Q: The target is a bacterial mannose-6-phosphate isomerase-like protein of the cupin superfamily: MIRRSGEYRTEQREEMRGGKGTVTIEHFWEPKTEMRSHTRMCAKLTIPPGGSIGFHPHDAEEEIFVVIRGTAEADDNGEVVQLGVGDTLLTGNGDGHAIRCTSEEPLELLAVIATY

The starting nanobody, numbered sequentially along its chain: EVQLQESGGGLVQAGGSLRLSCAASGSIFDEYNMGWYRQAPGKQREVVAVIFSSGKIYYVDSVKGRFTISRDNAKNTVYLQMNSLKPEDTAVYYCNVDPVGIPGDQEWGKGTLVTVSS

A: All structures and binding outcomes here are computational predictions, not measurements.

Q: The first trial combines F52T in CDR2 with V100Y and D105L in CDR3. The starting design has no reliable pose, so its contacts are unknown. What happens?

A: Predicted affinity decreases. The variant has no dependable pose either, and no single replacement can be blamed.

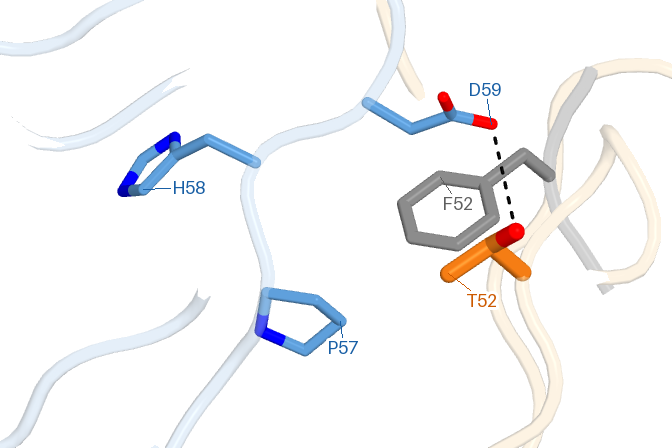
F52T near target Pro57, His58 and Asp59, with the old side chain gray, the new one orange and target residues blue. Only one of the repeated predictions is pictured each time, with dashes for its possible hydrogen bonds; the text counts only contacts that most of the models share.

Q: What about Y58D alone, in CDR2 of the same parent?

A: It is predicted to impair binding. Losing the aromatic ring may matter, but the pose remains too uncertain to tell.

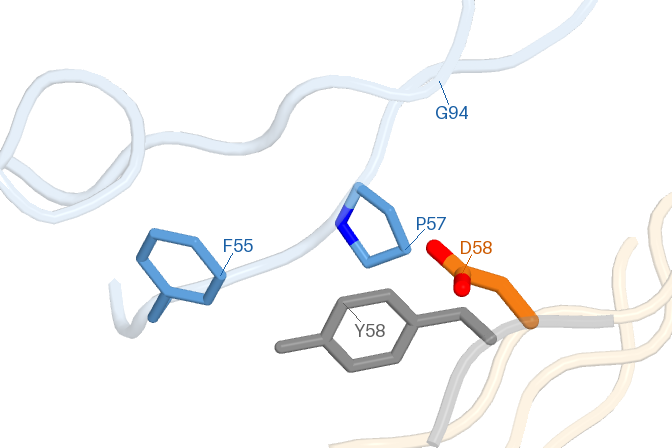
Y58D near target Phe55, Pro57 and Gly94.

Q: Gly101 in CDR3 also has no known partner. How does G101Y fare?

A: The replacement is predicted to be neutral. The tyrosine rests against target Lys32 without evident benefit, so the parent stays.

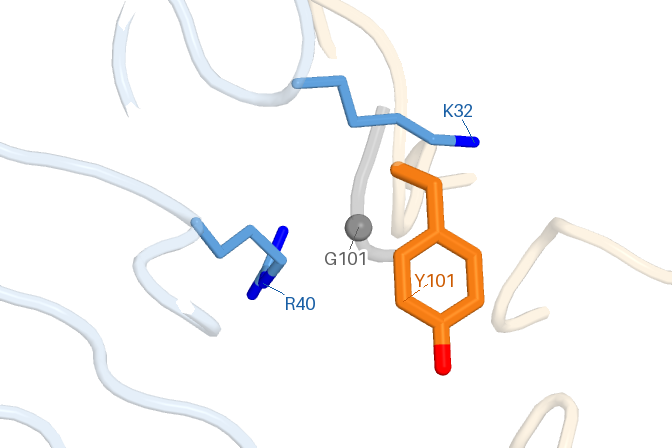
G101Y with target Lys32 and Arg40.

Q: And G101P at the same position?

A: Predicted affinity increases, and this becomes the parent. The design now has a credible pose, though Pro101 makes no consistent contact with the target. Proline restricts the backbone far more than glycine, so it may help by shaping CDR3.

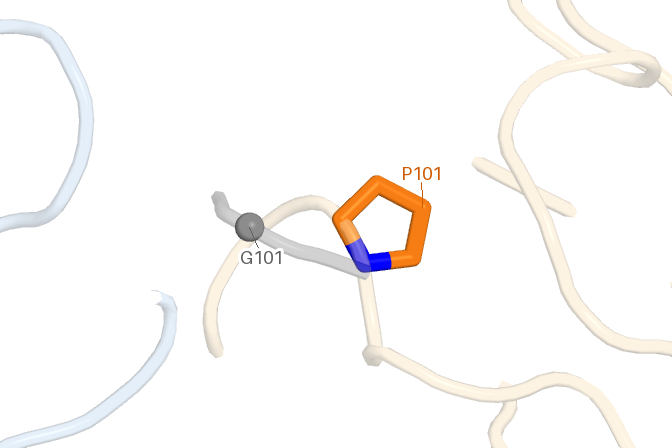
G101P in superposed binders, with no target residue close enough to draw.

Q: The binder's Phe52 lies against target Pro57, His58 and Asp59. What does F52L do?

A: The modelled interface deteriorates sharply, and the pose becomes unreliable. Leucine is also hydrophobic, so this stretch of the target probably favors the broad, flat face of a ring.

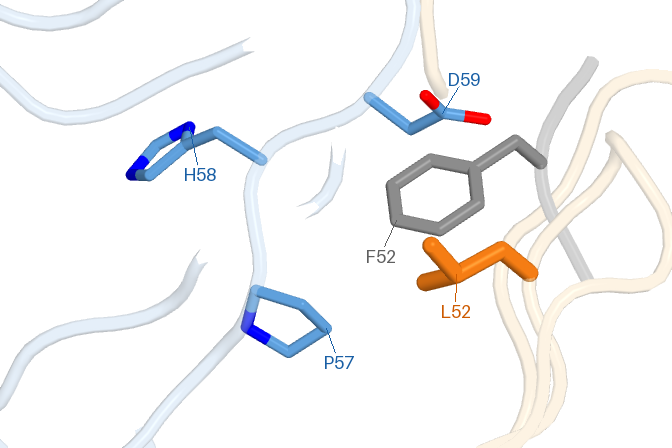
F52L beside target Pro57, His58 and Asp59.

Q: Asn96 in CDR3 only grazes target Arg17. What comes of N96Y?

A: Predicted affinity is essentially unchanged. Tyr96 packs against Arg17 and hydrogen-bonds to it, but the binder's Arg45 loses contact with target Gly18. The gain and loss may cancel, and Asn96 stays.

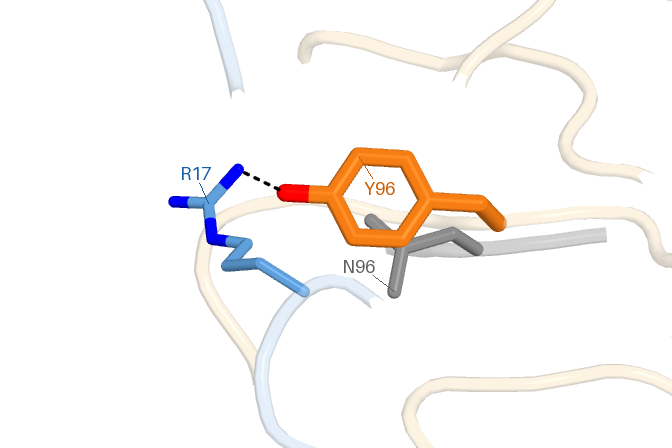
N96Y beside target Arg17.

Q: Gln106 in CDR3 has no stable partner on the target. What about Q106E?

A: This is predicted to be neutral too, and is not kept. Glu106 lies against target Arg17 and hydrogen-bonds to its backbone. Target Arg13 gains a backbone hydrogen bond from binder Gly104 and a salt bridge with Asp105, but loses Val100. Meanwhile, binder Asp105 nears the like-charged target Glu11, and binder Arg45 loses its salt bridge to target Glu15. The contacts seem to be traded without net gain.

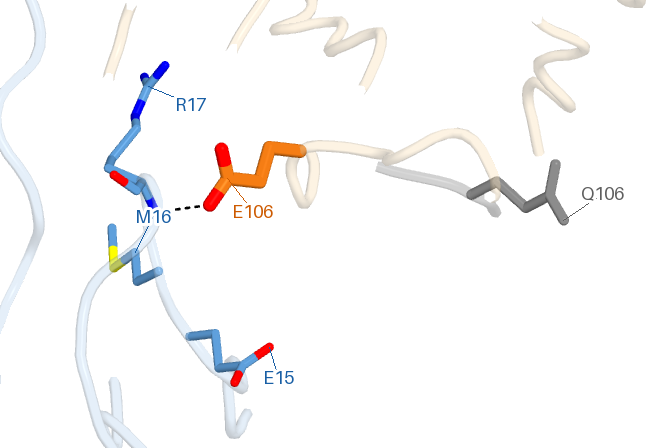
Q106E in superposed binders, with target Glu15, Met16 and Arg17.

Q: Pro103 in CDR3 likewise makes no lasting contact. How does P103F turn out?

A: Predicted affinity decreases steeply, and no trustworthy pose remains. Since the proline has no steady contact to lose, its value may lie in the loop shape it imposes.

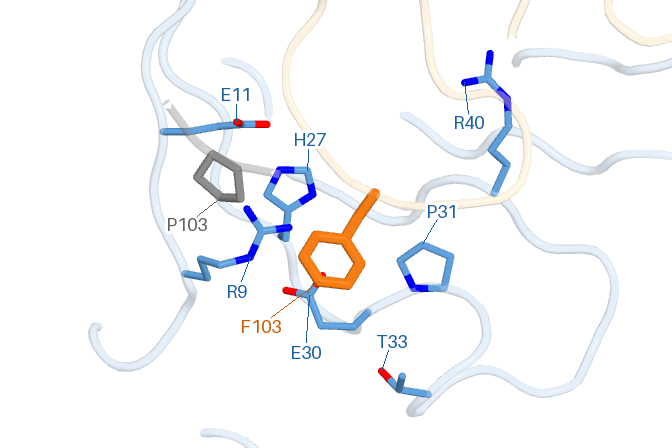
P103F in superposed binders, with target residues including Arg9, Pro31 and Arg40.

Q: And P103D, with a small, charged side chain?

A: It is predicted to be deleterious, though less severely. Asp103 just brushes target Arg9, while binder Val100 shifts from target Arg13 to Arg40. That again suggests proline holds the loop in place, and it stays.

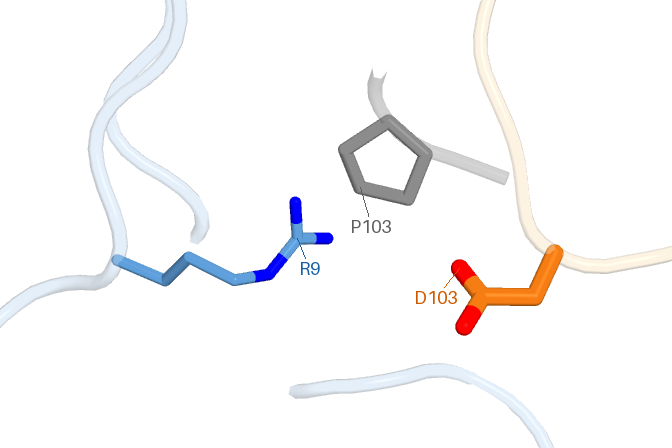
P103D in superposed binders, with target Arg9.

Q: Next come K56R, Y58W and D98E together. In CDR2, Lys56 packs and forms a salt bridge with target Asp59, and Tyr58 rests on target Pro57. In CDR3, Asp98 packs on target Arg17, forms salt bridges with Arg17 and Arg40, and sits near the like-charged Glu61. What is the result?

A: The modelled interface improves, and all three pass into the new parent. Arg56 keeps the Asp59 contacts and adds a hydrogen bond to target Asn93. Trp58 covers target Phe55 as well as Pro57. Glu98 keeps only the Arg17 salt bridge, but is no longer close to Glu61.

Elsewhere, binder Val100 leaves target Arg13 and makes a backbone hydrogen bond to Arg40, while binder Pro103 settles against target Arg40 and Met41. Broader aromatic packing and less repulsion could both help, but this trial cannot separate them.

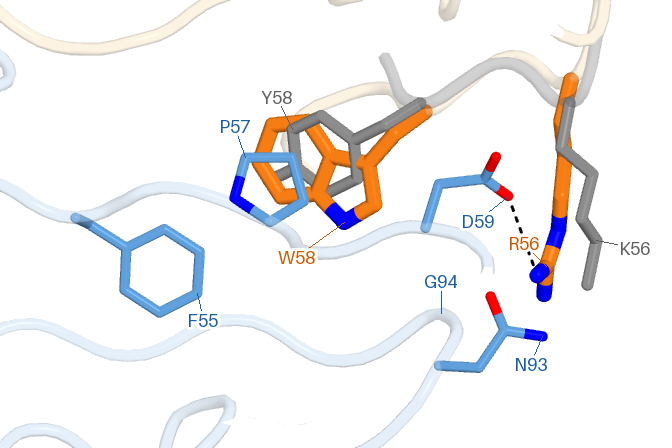
K56R and Y58W with target Phe55, Pro57, Asp59, Asn93 and Gly94.

Q: Arg56 and Trp58 have those contacts, and Pro103 touches target Arg40, Met41 and Ile113, with a backbone hydrogen bond to Arg13. What if R56H, W58M and P103D are combined?

A: This is predicted to impair binding severely, leaving no reliable pose. A dependable positive charge, an aromatic ring and a loop constraint go at once, so any of them could contribute.

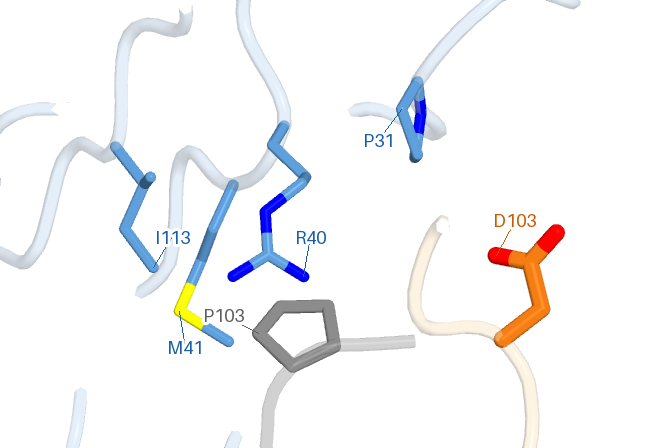
P103D in superposed binders, with target Pro31, Arg40, Met41 and Ile113.

Q: What does W58E do alone, replacing the ring that covers target Phe55 and Pro57?

A: Predicted affinity decreases greatly, and the pose is again uncertain. A carboxylate probably suits this nonpolar patch poorly, which would also explain the earlier Y58D result.

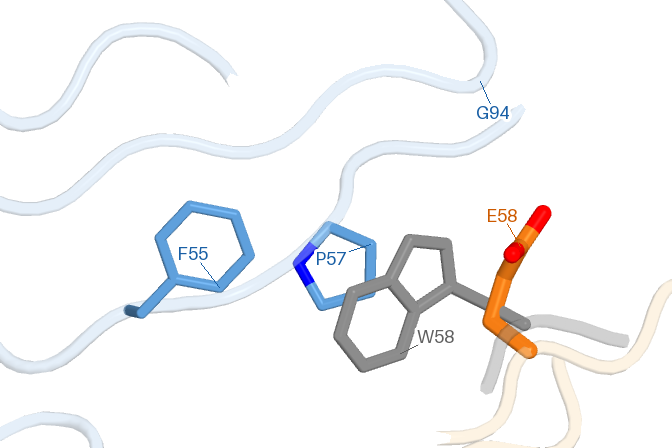
W58E near target Phe55, Pro57 and Gly94.

Q: The binder's Val100 hydrogen-bonds through its backbone to target Arg40. How about V100R?

A: The modelled interface is about as good as before, so valine stays. Arg100 keeps that bond, forms a salt bridge with target Glu61 and hydrogen-bonds to the backbone of target Asp59. It also brings positive charge near Arg40, which may offset those gains.

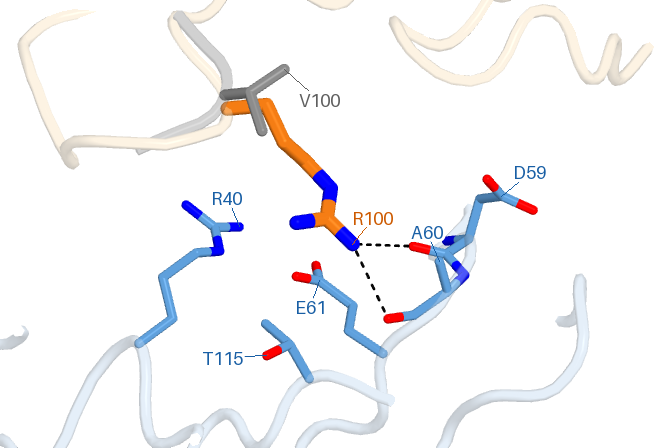
V100R with target Arg40, Asp59, Ala60, Glu61 and Thr115.

Q: Pro103 still sits among target Arg13, Arg40, Met41 and Ile113. What happens with P103I?

A: The replacement is predicted to be deleterious. Ile103 finds no steady contact, although binder Trp108 now touches target Gly18. Aromatic, acidic and aliphatic substitutes all fall short, which points to proline's backbone geometry more than to hydrophobicity.

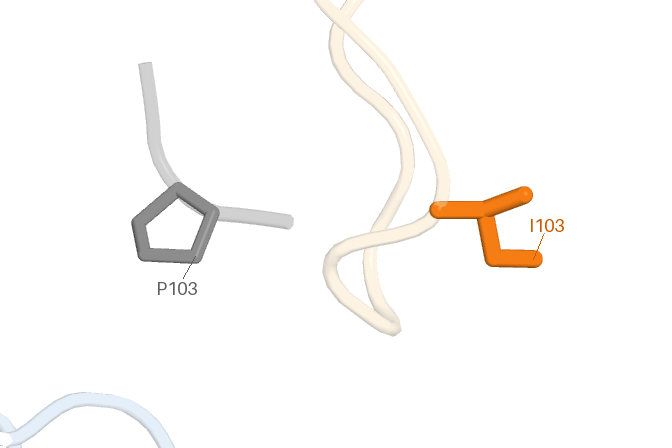
P103I in superposed binders, with no target residue near enough to draw.

Q: R56K restores lysine where the binder's arginine engages target Asp59 and Asn93. What follows?

A: Predicted affinity hardly moves, and the parent keeps Arg56. Lysine retains the packing and salt bridge with Asp59 but not the bond to Asn93. That bond therefore seems dispensable, and the triple replacement's earlier gain more likely comes from Y58W, D98E or both.

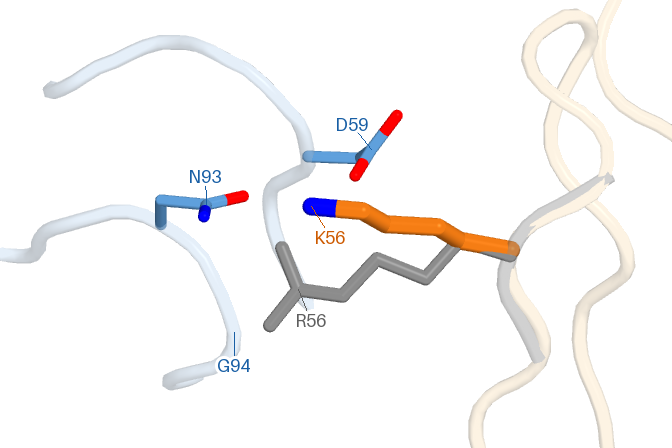
R56K with target Asp59, Asn93 and Gly94.

Q: Now F52K, V100T and P101A. Phe52 lies along target Pro57, His58 and Asp59, Val100 has its backbone bond to target Arg40, and Pro101 skims Arg40. How do they fare?

A: The modelled interface deteriorates a great deal. Lys52 packs on Asp59 and hydrogen-bonds to its backbone, but no longer covers Pro57 or His58. Thr100 keeps the Arg40 bond, and Ala101 grazes target Pro31. Binder Ser54 loses its hydrogen bond to Asp59, while Trp58 gains one to the backbone of target Gly94. Earlier trials make the loss of Phe52 and Pro101 plausible causes, though neither is isolated here.

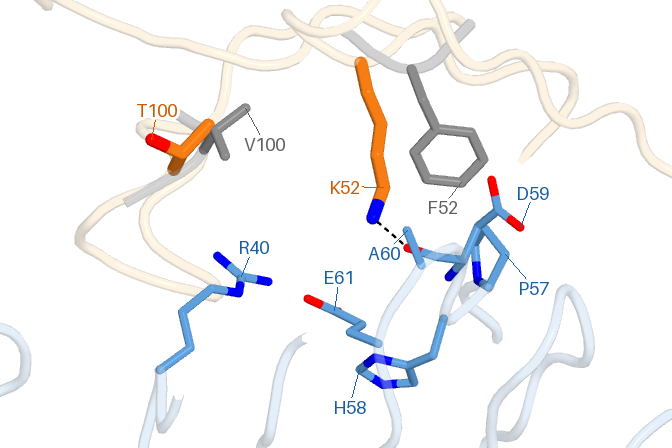
F52K and V100T with target Arg40 and the stretch from Pro57 to Glu61.

Q: Asp105 in CDR3 makes only glancing contact with target Arg13. What does D105R do?

A: It is predicted to be beneficial, and is kept. Arg105 also only skims Arg13, so the contacts do not explain the gain.

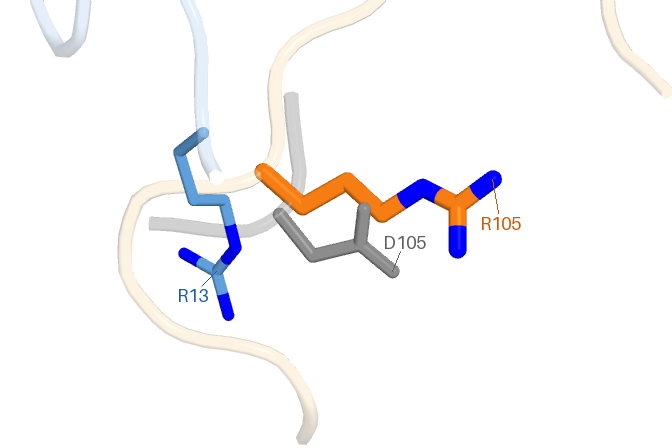
D105R beside target Arg13.

Q: Which design is best overall?

A: The one carrying K56R, Y58W, D98E, G101P and D105R. Its predicted binding is far better than the starting design's, although the modelled interface is only moderately confident.

Its sequence is: EVQLQESGGGLVQAGGSLRLSCAASGSIFDEYNMGWYRQAPGKQREVVAVIFSSGRIWYVDSVKGRFTISRDNAKNTVYLQMNSLKPEDTAVYYCNVEPVPIPGRQEWGKGTLVTVSS

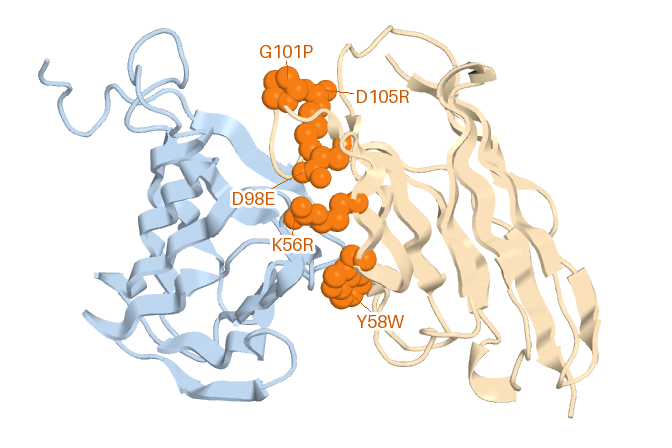
The final complex, with the target pale blue, the binder pale orange and the side chains that differ from the start as orange spheres.

Q: What does this target want from a binder?

A: The predictions favor aromatic cover over the target's stretch from Phe55 to Asp59, supplied by binder Phe52 and Trp58 and supported by Val50 and the framework's Val47. Target Asp59 takes a hydrogen bond from binder Ser54 and a salt bridge from position 56, where lysine and arginine serve about equally.

Target Arg17 is met by the binder's acidic Glu98, along with Gln106 and the framework's Tyr37. In CDR3, the predictions favor proline at 101, apparently for shape, and at 103, which packs against target Arg40, Met41 and Ile113. Position 100 binds Arg40 through its backbone and accepts valine or arginine. Arginine is preferred to aspartate at 105, for reasons that remain unclear.

They argue against giving up the ring at 52, placing an acid at 58 or replacing Pro103. Extra polar contacts at 96, 100 and 106 bring no predicted gain when they come with lost contacts or nearby like charges.